# Redesigning a minibinder for a Sphingomonas winged helix protein

The target was a winged helix-turn-helix domain-containing protein from Sphingomonas.

Target sequence: MSTSDFAPDNDHDDSPAMLRYGDLLMDPTRFKAWRNGRTILLSALQVQLLTLMMARPTHVFSREELEQTLWQGRTLEMANLRTCFRRLRHALNAPGESELICNVRQQGYALSAAESAL

Starting binder: EEEEEEEEEEEEEEEEDDRFEAFELISSIEYVLKLMAKYGISFEVSEEIIEDLKEIYKKLKKMSSEEIKKKLPELQEKYEKLLRLYEEALAKQ

In silico complex, binder last:
């Protein structure tokens, strides 16, 4: 099964579409997500992180890989990937909701595969 | 499979979490302001906000946890207001 196109991309109408993973819906241009009727306001870092991970939902992202993407070209003394994920998990999860992000010990972080099986 | 987790070591990570949150909000406000400029959306006080944020960012490393906690609601409100303006401008396009 092939995808239809890798058509030319002009910036005029290049805004990303809504992204979906399991019960999470995200609008990266408005910095918002929704789960179970709840609106979640995301930071720019959280949008960048989710957008990256949702583009490759089965990939385990290494710490180095994520740090290069999030901190590209900048040295930020206060940057802390662990803290970034802690805050993202807190923003995404209310009591009773399934975890969307898992820590794959010694490898990195990934989206939970269980969410794709509604 | 999880065989060995690094134990959480310090309570000092709570102080660093607050500092990271402030950094995260400042970066987010700056990013949205840059998007607005890129799309030709004017916001009268954007340069003043940017300069104010640069001052806070320079001090952020030295601010106490109490000072940061006092600033967080202000930064959050600025971010939320900015996003509403941005969203309104997008709807007009």
């Amino acid at each position: 099964m092939s995808t239809s196109d890798f058509a030319p991309d002009n910036d005029h109408d290049d805004s990303p579409a809504m992204l979906r993973y399991g019960d999470l819906l995200m609008d990266p241009t408005r910095f918002k997500a929704w789960r179970n009727g709840r609106t979640i306001l995301l930071s720019a870092l959280q949008v960048q992180l989710l957008t990256l991970m949702m583009a490759r939902p089965t990939h385990v992202f290494s710490r180095e890989e994520l740090e290069q993407t999030l901190w590209q070209g900048r040295t930020l003394e206060m940057a802390n990937l662990r803290t970034c994920f802690r805050r993202l998990r807190h923003a995404l999860n209310a009591p009773g909701e399934s975890e969307l992000i898992c820590n794959v010990r010694q490898q990195g972080y990934a989206l939970s595969a269980a969410e794709s099986a509604l | 499979e999880e065989e060995e987790e690094e134990e959480e070591e310090e309570e000092e990570e709570e102080e660093e979490d607050d500092r990271f949150e402030a950094f995260e909000l400042i970066s987010s406000i700056e990013y949205v302001l840059k998007l607005m400029a890129k799309y030709g959306i004017s916001f009268e006080v954007s340069e003043e906000i940017i300069e104010d944020l640069k001052e806070i960012y320079k001090k952020l490393k030295k601010m106490s946890s109490e000072e940061i906690k006092k600033k967080l609601p202000e930064l959050q409100e600025k971010y939320e207001k900015l996003l509403r303006l941005y969203e309104e401008a997008l709807a007009k396009q």

All structures and binding effects described here were computed, and none was measured.

## Helix 3 and the edges of the interface

The first variant, L60Y+Y79I, reduced predicted binding. On binder helix 3, Y79 had rested against target L41, L42 and S43 and hydrogen-bonded to the L42 backbone. Isoleucine, shorter and without a hydroxyl, made no lasting contact, and the binder shifted. On helix 2, the new Y60 still met target M78, so Y79I was the likelier cause.

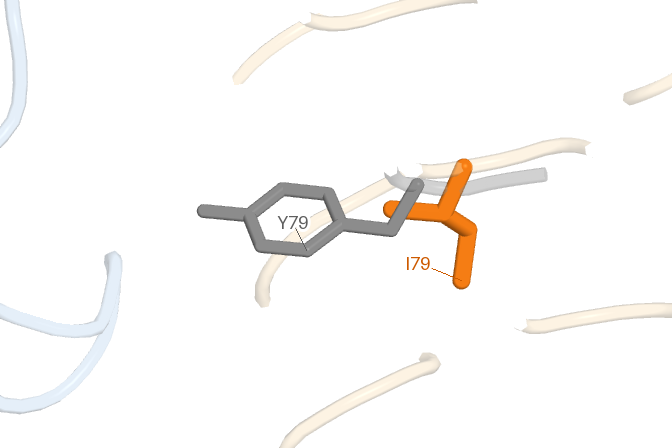
Y79I, with the old binder overlaid on the new pose, the old side chain gray and the new one orange; target residues, blue in other close-ups, are too distant to appear. The close-ups each come from a single predicted structure, whose polar contacts are dashed; the description keeps to bonds found in a majority of the models.

E13Q+L60R was predicted to destabilize the complex. Removing the charge at position 13 of binder helix 1 ended its salt bridges with target R82 and R86. The new arginine traded leucine's nonpolar contact with target M78 for a salt bridge to E77 and a hydrogen bond to the T75 backbone. Either mutation could have been responsible.

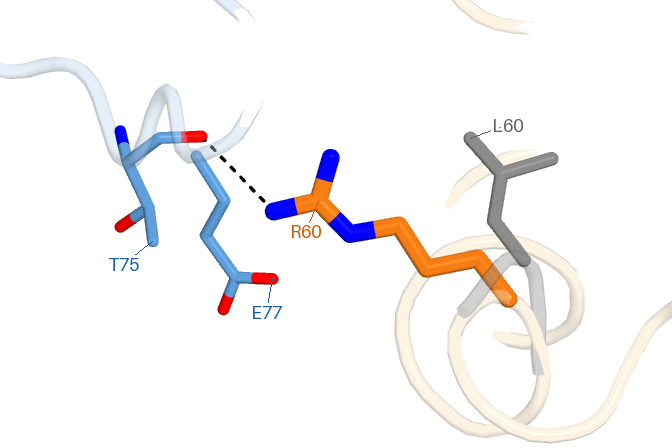
L60R near target T75 and E77, with the old binder overlaid on the new pose.

With E13D+L83F, predicted binding was essentially unchanged, and the starting design remained the incumbent. The shorter aspartate also lost the salt bridges to target R82 and R86, suggesting that they were dispensable. On helix 3, phenylalanine kept leucine's contact with target F31 but not with L41.

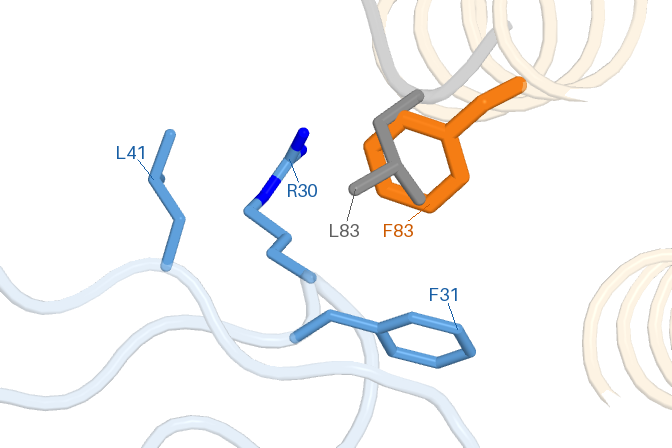
L83F beside target R30, F31 and L41.

## The middle of helix 1

F20V on its own was predicted to be deleterious. The binder's phenylalanine had lain against target A79, T83, C84 and R87, whereas valine reached N80, T83 and C84 from a shifted pose. A small branched side chain probably could not cover this surface as a broad ring did.

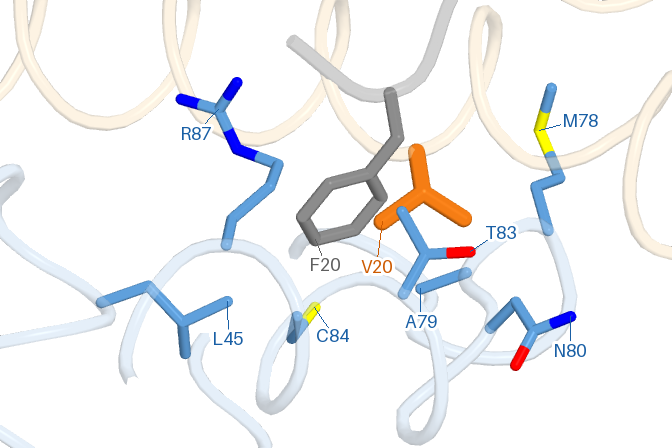
F20V among target residues including A79, N80, T83, C84 and R87.

E8D+E13A+F20L+E24F reduced predicted binding. Binder E24 had hydrogen-bonded to target S43 and paired with R87; phenylalanine could do neither and settled against L45 and C84. Leucine at position 20 touched only target N80 and T83, position 13 lost its salt bridges, and position 8 stayed marginal. The central mutations were plausible culprits, though neither was isolated.

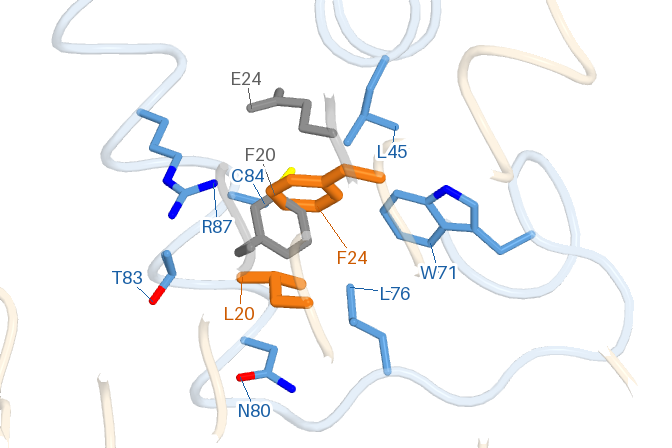
F20L+E24F with target residues including L45, N80, T83, C84 and R87.

For E24H+E80Q, the prediction was a less stable complex. Histidine stayed against target L45 but lost glutamate's links to S43 and R87, while glutamine on helix 3 let go of target L41. The binder moved, and its D17 parted from target R86, as it had in the variant containing E24F.

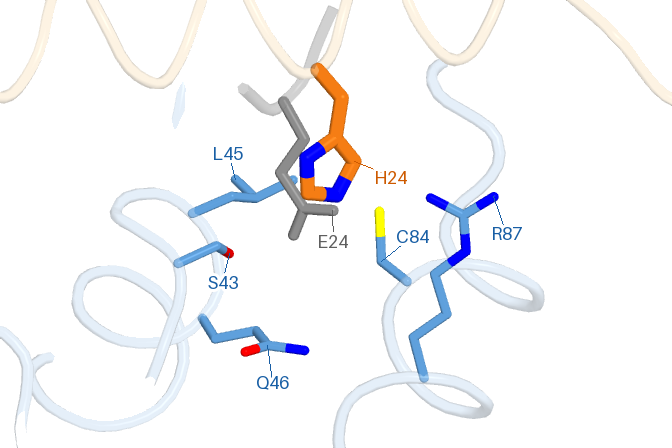
E24H near target S43, L45, Q46, C84 and R87.

## Around target F31 and L41

The single mutation L83A reduced predicted binding. Leucine had reached from helix 3 to target F31 and L41, and alanine held neither. With no other contact changes, lost packing on this hydrophobic patch was the simplest explanation.

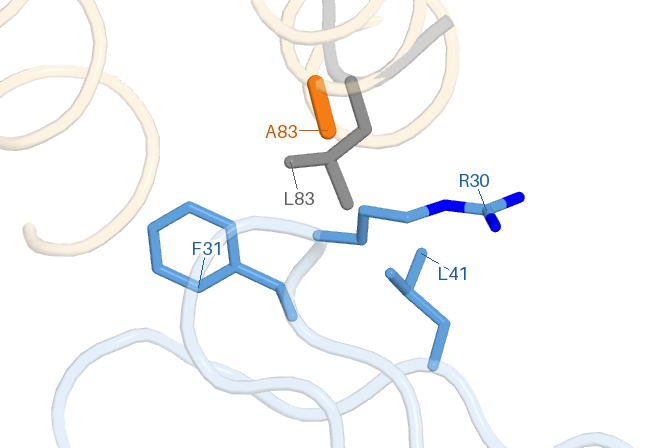
L83A facing target R30, F31 and L41.

E3Y+F20E+Y79E+L83A was predicted to be strongly deleterious. The binder could not be placed reliably, so its new contacts were unknown. Its E3 had made no lasting contact, but F20, Y79 and L83 had all packed against the target. Replacing both rings with charges while trimming the leucine probably removed too much nonpolar surface.

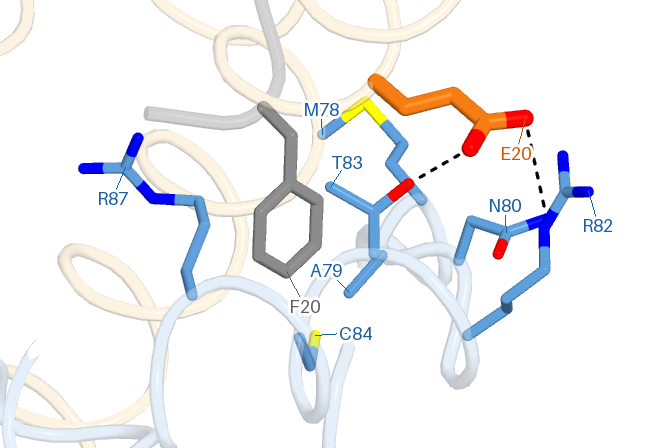
F20E with target residues including A79, T83, C84 and R87.

Predicted binding was reduced by E2A+E8K+E30Q+E87M. On helix 3, methionine kept glutamate's contact with target R30 but could not form its salt bridge to K32. The pose shifted, and binder Y79 lost its hydrogen bond to target L42. The helix 1 mutations at most grazed the target, which made E87M the leading suspect.

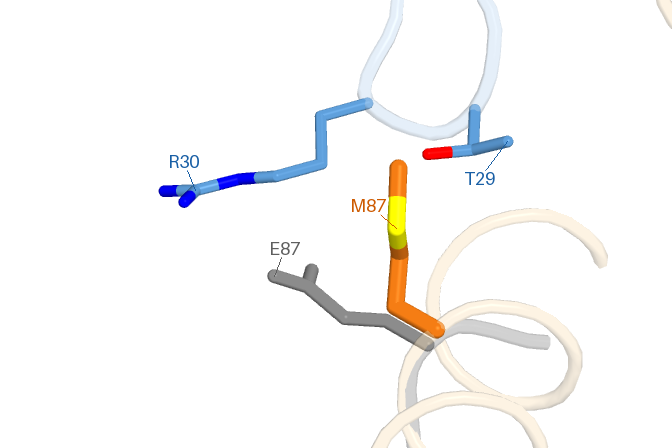
E87M beside target T29 and R30, with the old binder overlaid on the new pose.

Y31A+L35T improved predicted binding, and this variant became the incumbent. On helix 1, binder Y31 had touched target F31 and A44, and alanine kept the F31 contact. Threonine only brushed target T29 and F31, where leucine had rested on F31. Smaller side chains may have let the helix settle more comfortably, since the pose moved, but the contacts alone did not explain the gain.

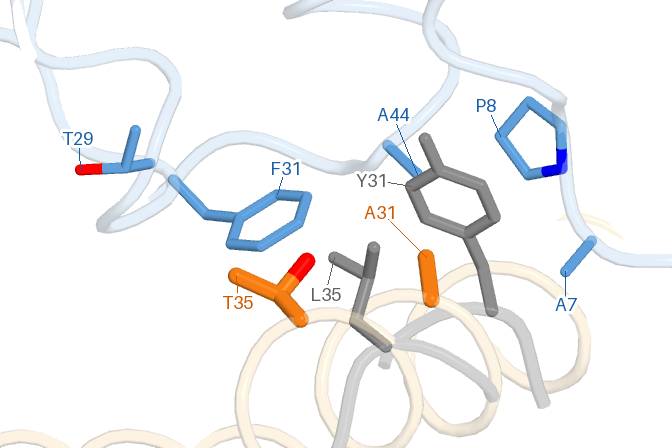
Y31A+L35T with target residues including T29, F31 and A44.

Added to that design, E80M was predicted to be neutral and was not kept. Methionine pressed against target L41, which glutamate had only skimmed, but binder L83 lost its own contact there. One contact apparently replaced another.

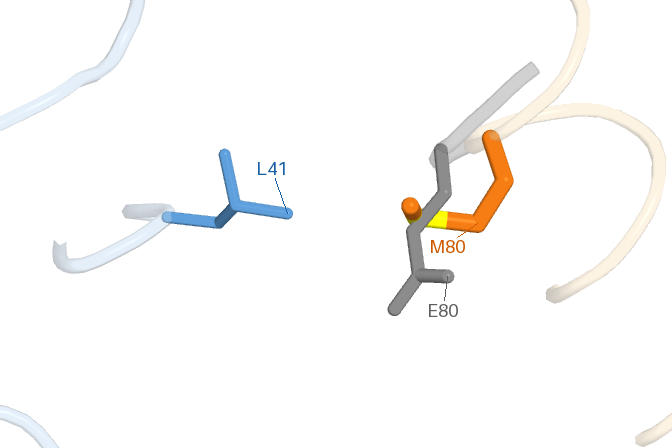
E80M next to target L41.

## Helix 1 across target S43 and L45

E21A+E24D+L33F+L83E left predicted binding about the same, so the incumbent stayed. Binder positions 21 and 24 both lost their salt bridges to target R87, although aspartate preserved the hydrogen bond to S43. Glutamate at 83 still reached target L41, position 33 stayed out of contact, and binder D17 and E87 gained packing on target T83 and K32, respectively. The R87 salt bridges thus seemed replaceable in this combination.

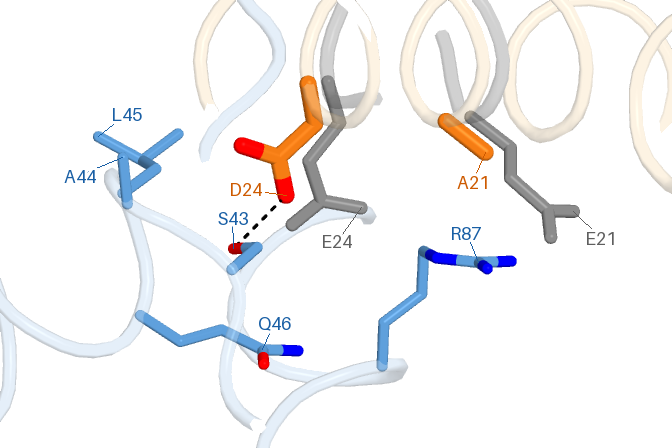
E21A+E24D with target S43, A44, L45, Q46 and R87.

E24Y alone was predicted to destabilize the complex greatly. Tyrosine hydrogen-bonded to target S43 and Q46 but gave up the salt bridge to R87. As the pose shifted, binder D17 lost target R86, and binder R19 and F23 lost target M78. Because aspartate had been tolerated without that salt bridge, the likely problem was a bulky, uncharged ring displacing the helix.

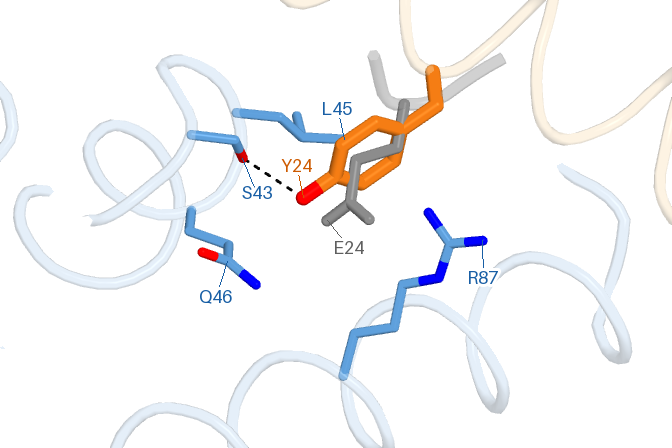
E24Y among target S43, L45, Q46 and R87.

S27L, about a helical turn farther along, was predicted to be beneficial and was carried forward. Serine had scarcely reached target A44, whereas leucine lay against target L45. It appeared to add a hydrophobic contact without disturbing the others.

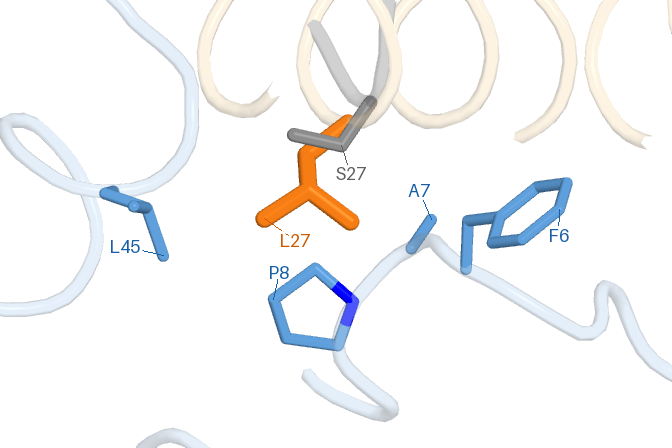
S27L with target L45, F6, A7 and P8.

R19Y+L27N+K38Y+L53T sharply reduced predicted binding. Polar asparagine kept only a glancing contact with target L45, and binder positions 19 and 23 both lost target M78. The new Y38 reached P8 and N10 near the target's N-terminus, evidently without making up the difference. Position 53 on helix 2 made no lasting target contact, though threonine there might have weakened the binder's own packing.

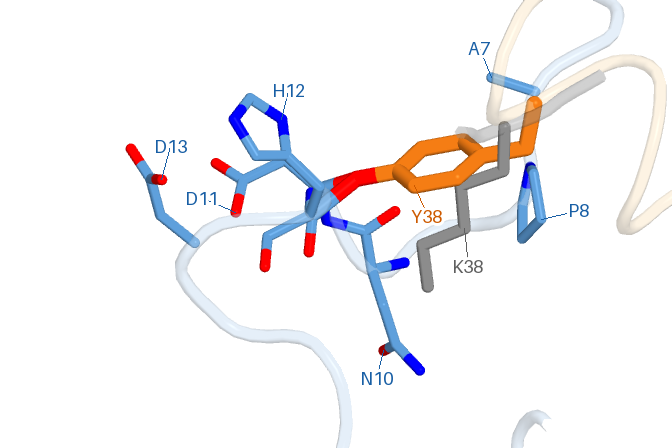
K38Y near target residues including P8 and N10.

## Helix 3 beside target T29 and F31

E2N+E3T+L83V+Y86L was predicted to stabilize the complex and replaced the incumbent. Binder position 86 exchanged a hydrogen bond to the target T29 backbone for nonpolar contact with F31. Valine at 83 gave up target F31 but held L41, and positions 2 and 3 remained off the interface. The helix 3 pair may have covered the patch better together, but no mutation could be credited individually.

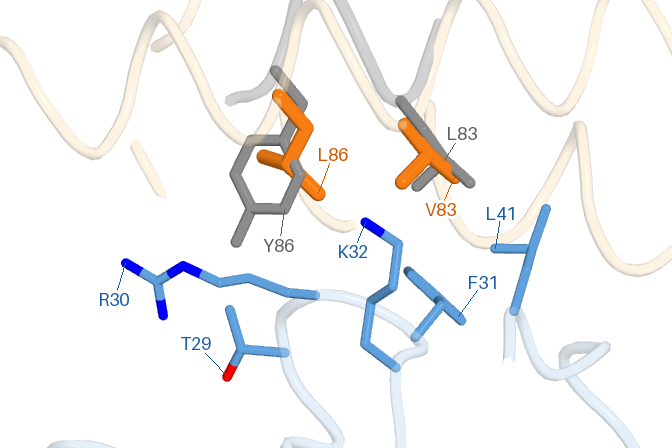
L83V+Y86L with target T29, R30, F31, K32 and L41.

## What this target wants from a binder

The best design carried E2N+E3T+S27L+Y31A+L35T+L83V+Y86L, and its predicted binding was greatly improved over the start, with a confidently modelled interface.

Final binder: ENTEEEEEEEEEEEEEDDRFEAFELILSIEAVLKTMAKYGISFEVSEEIIEDLKEIYKKLKKMSSEEIKKKLPELQEKYEKLVRLLEEALAKQ

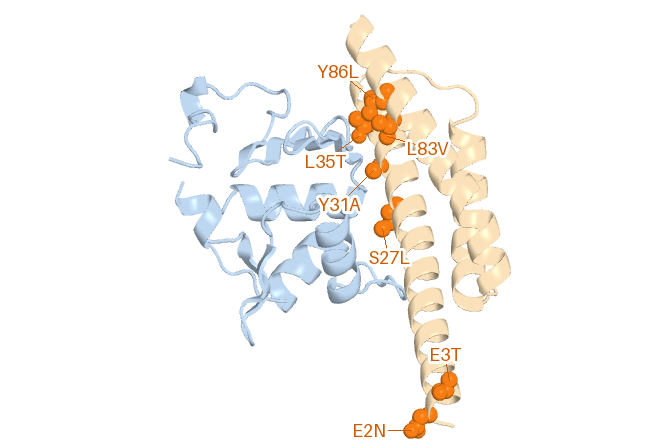
The final complex, with the target pale blue, the binder pale orange and side chains that differ from the start as orange spheres.

On binder helix 1, the predictions favored an aromatic ring at 20 against target T83, C84 and R87, a compact acid at 24 bonded to target S43, and leucine at 27 against target L45. Small residues at 31 and 35 were favored as a pair. Binder D17 and E21 paired with target R86 and R87, while binder R19, F23, Y57, L60 and K61 surrounded target M78, although these roles were not tested singly.

On helix 3, the favored arrangement kept tyrosine at 79 for target L41 and the L42 backbone, and glutamate at 87 for target K32. It also placed a side chain larger than alanine at 83, with V83 and L86 covering target L41 and F31 in the best design.

The predictions argued against shrinking F20, putting a ring at 24 or cutting 83 back to alanine. On the weaker evidence of combined mutations, they also discouraged replacing Y79 or E87, and gaining peripheral contacts at the expense of packing on target L45 and M78.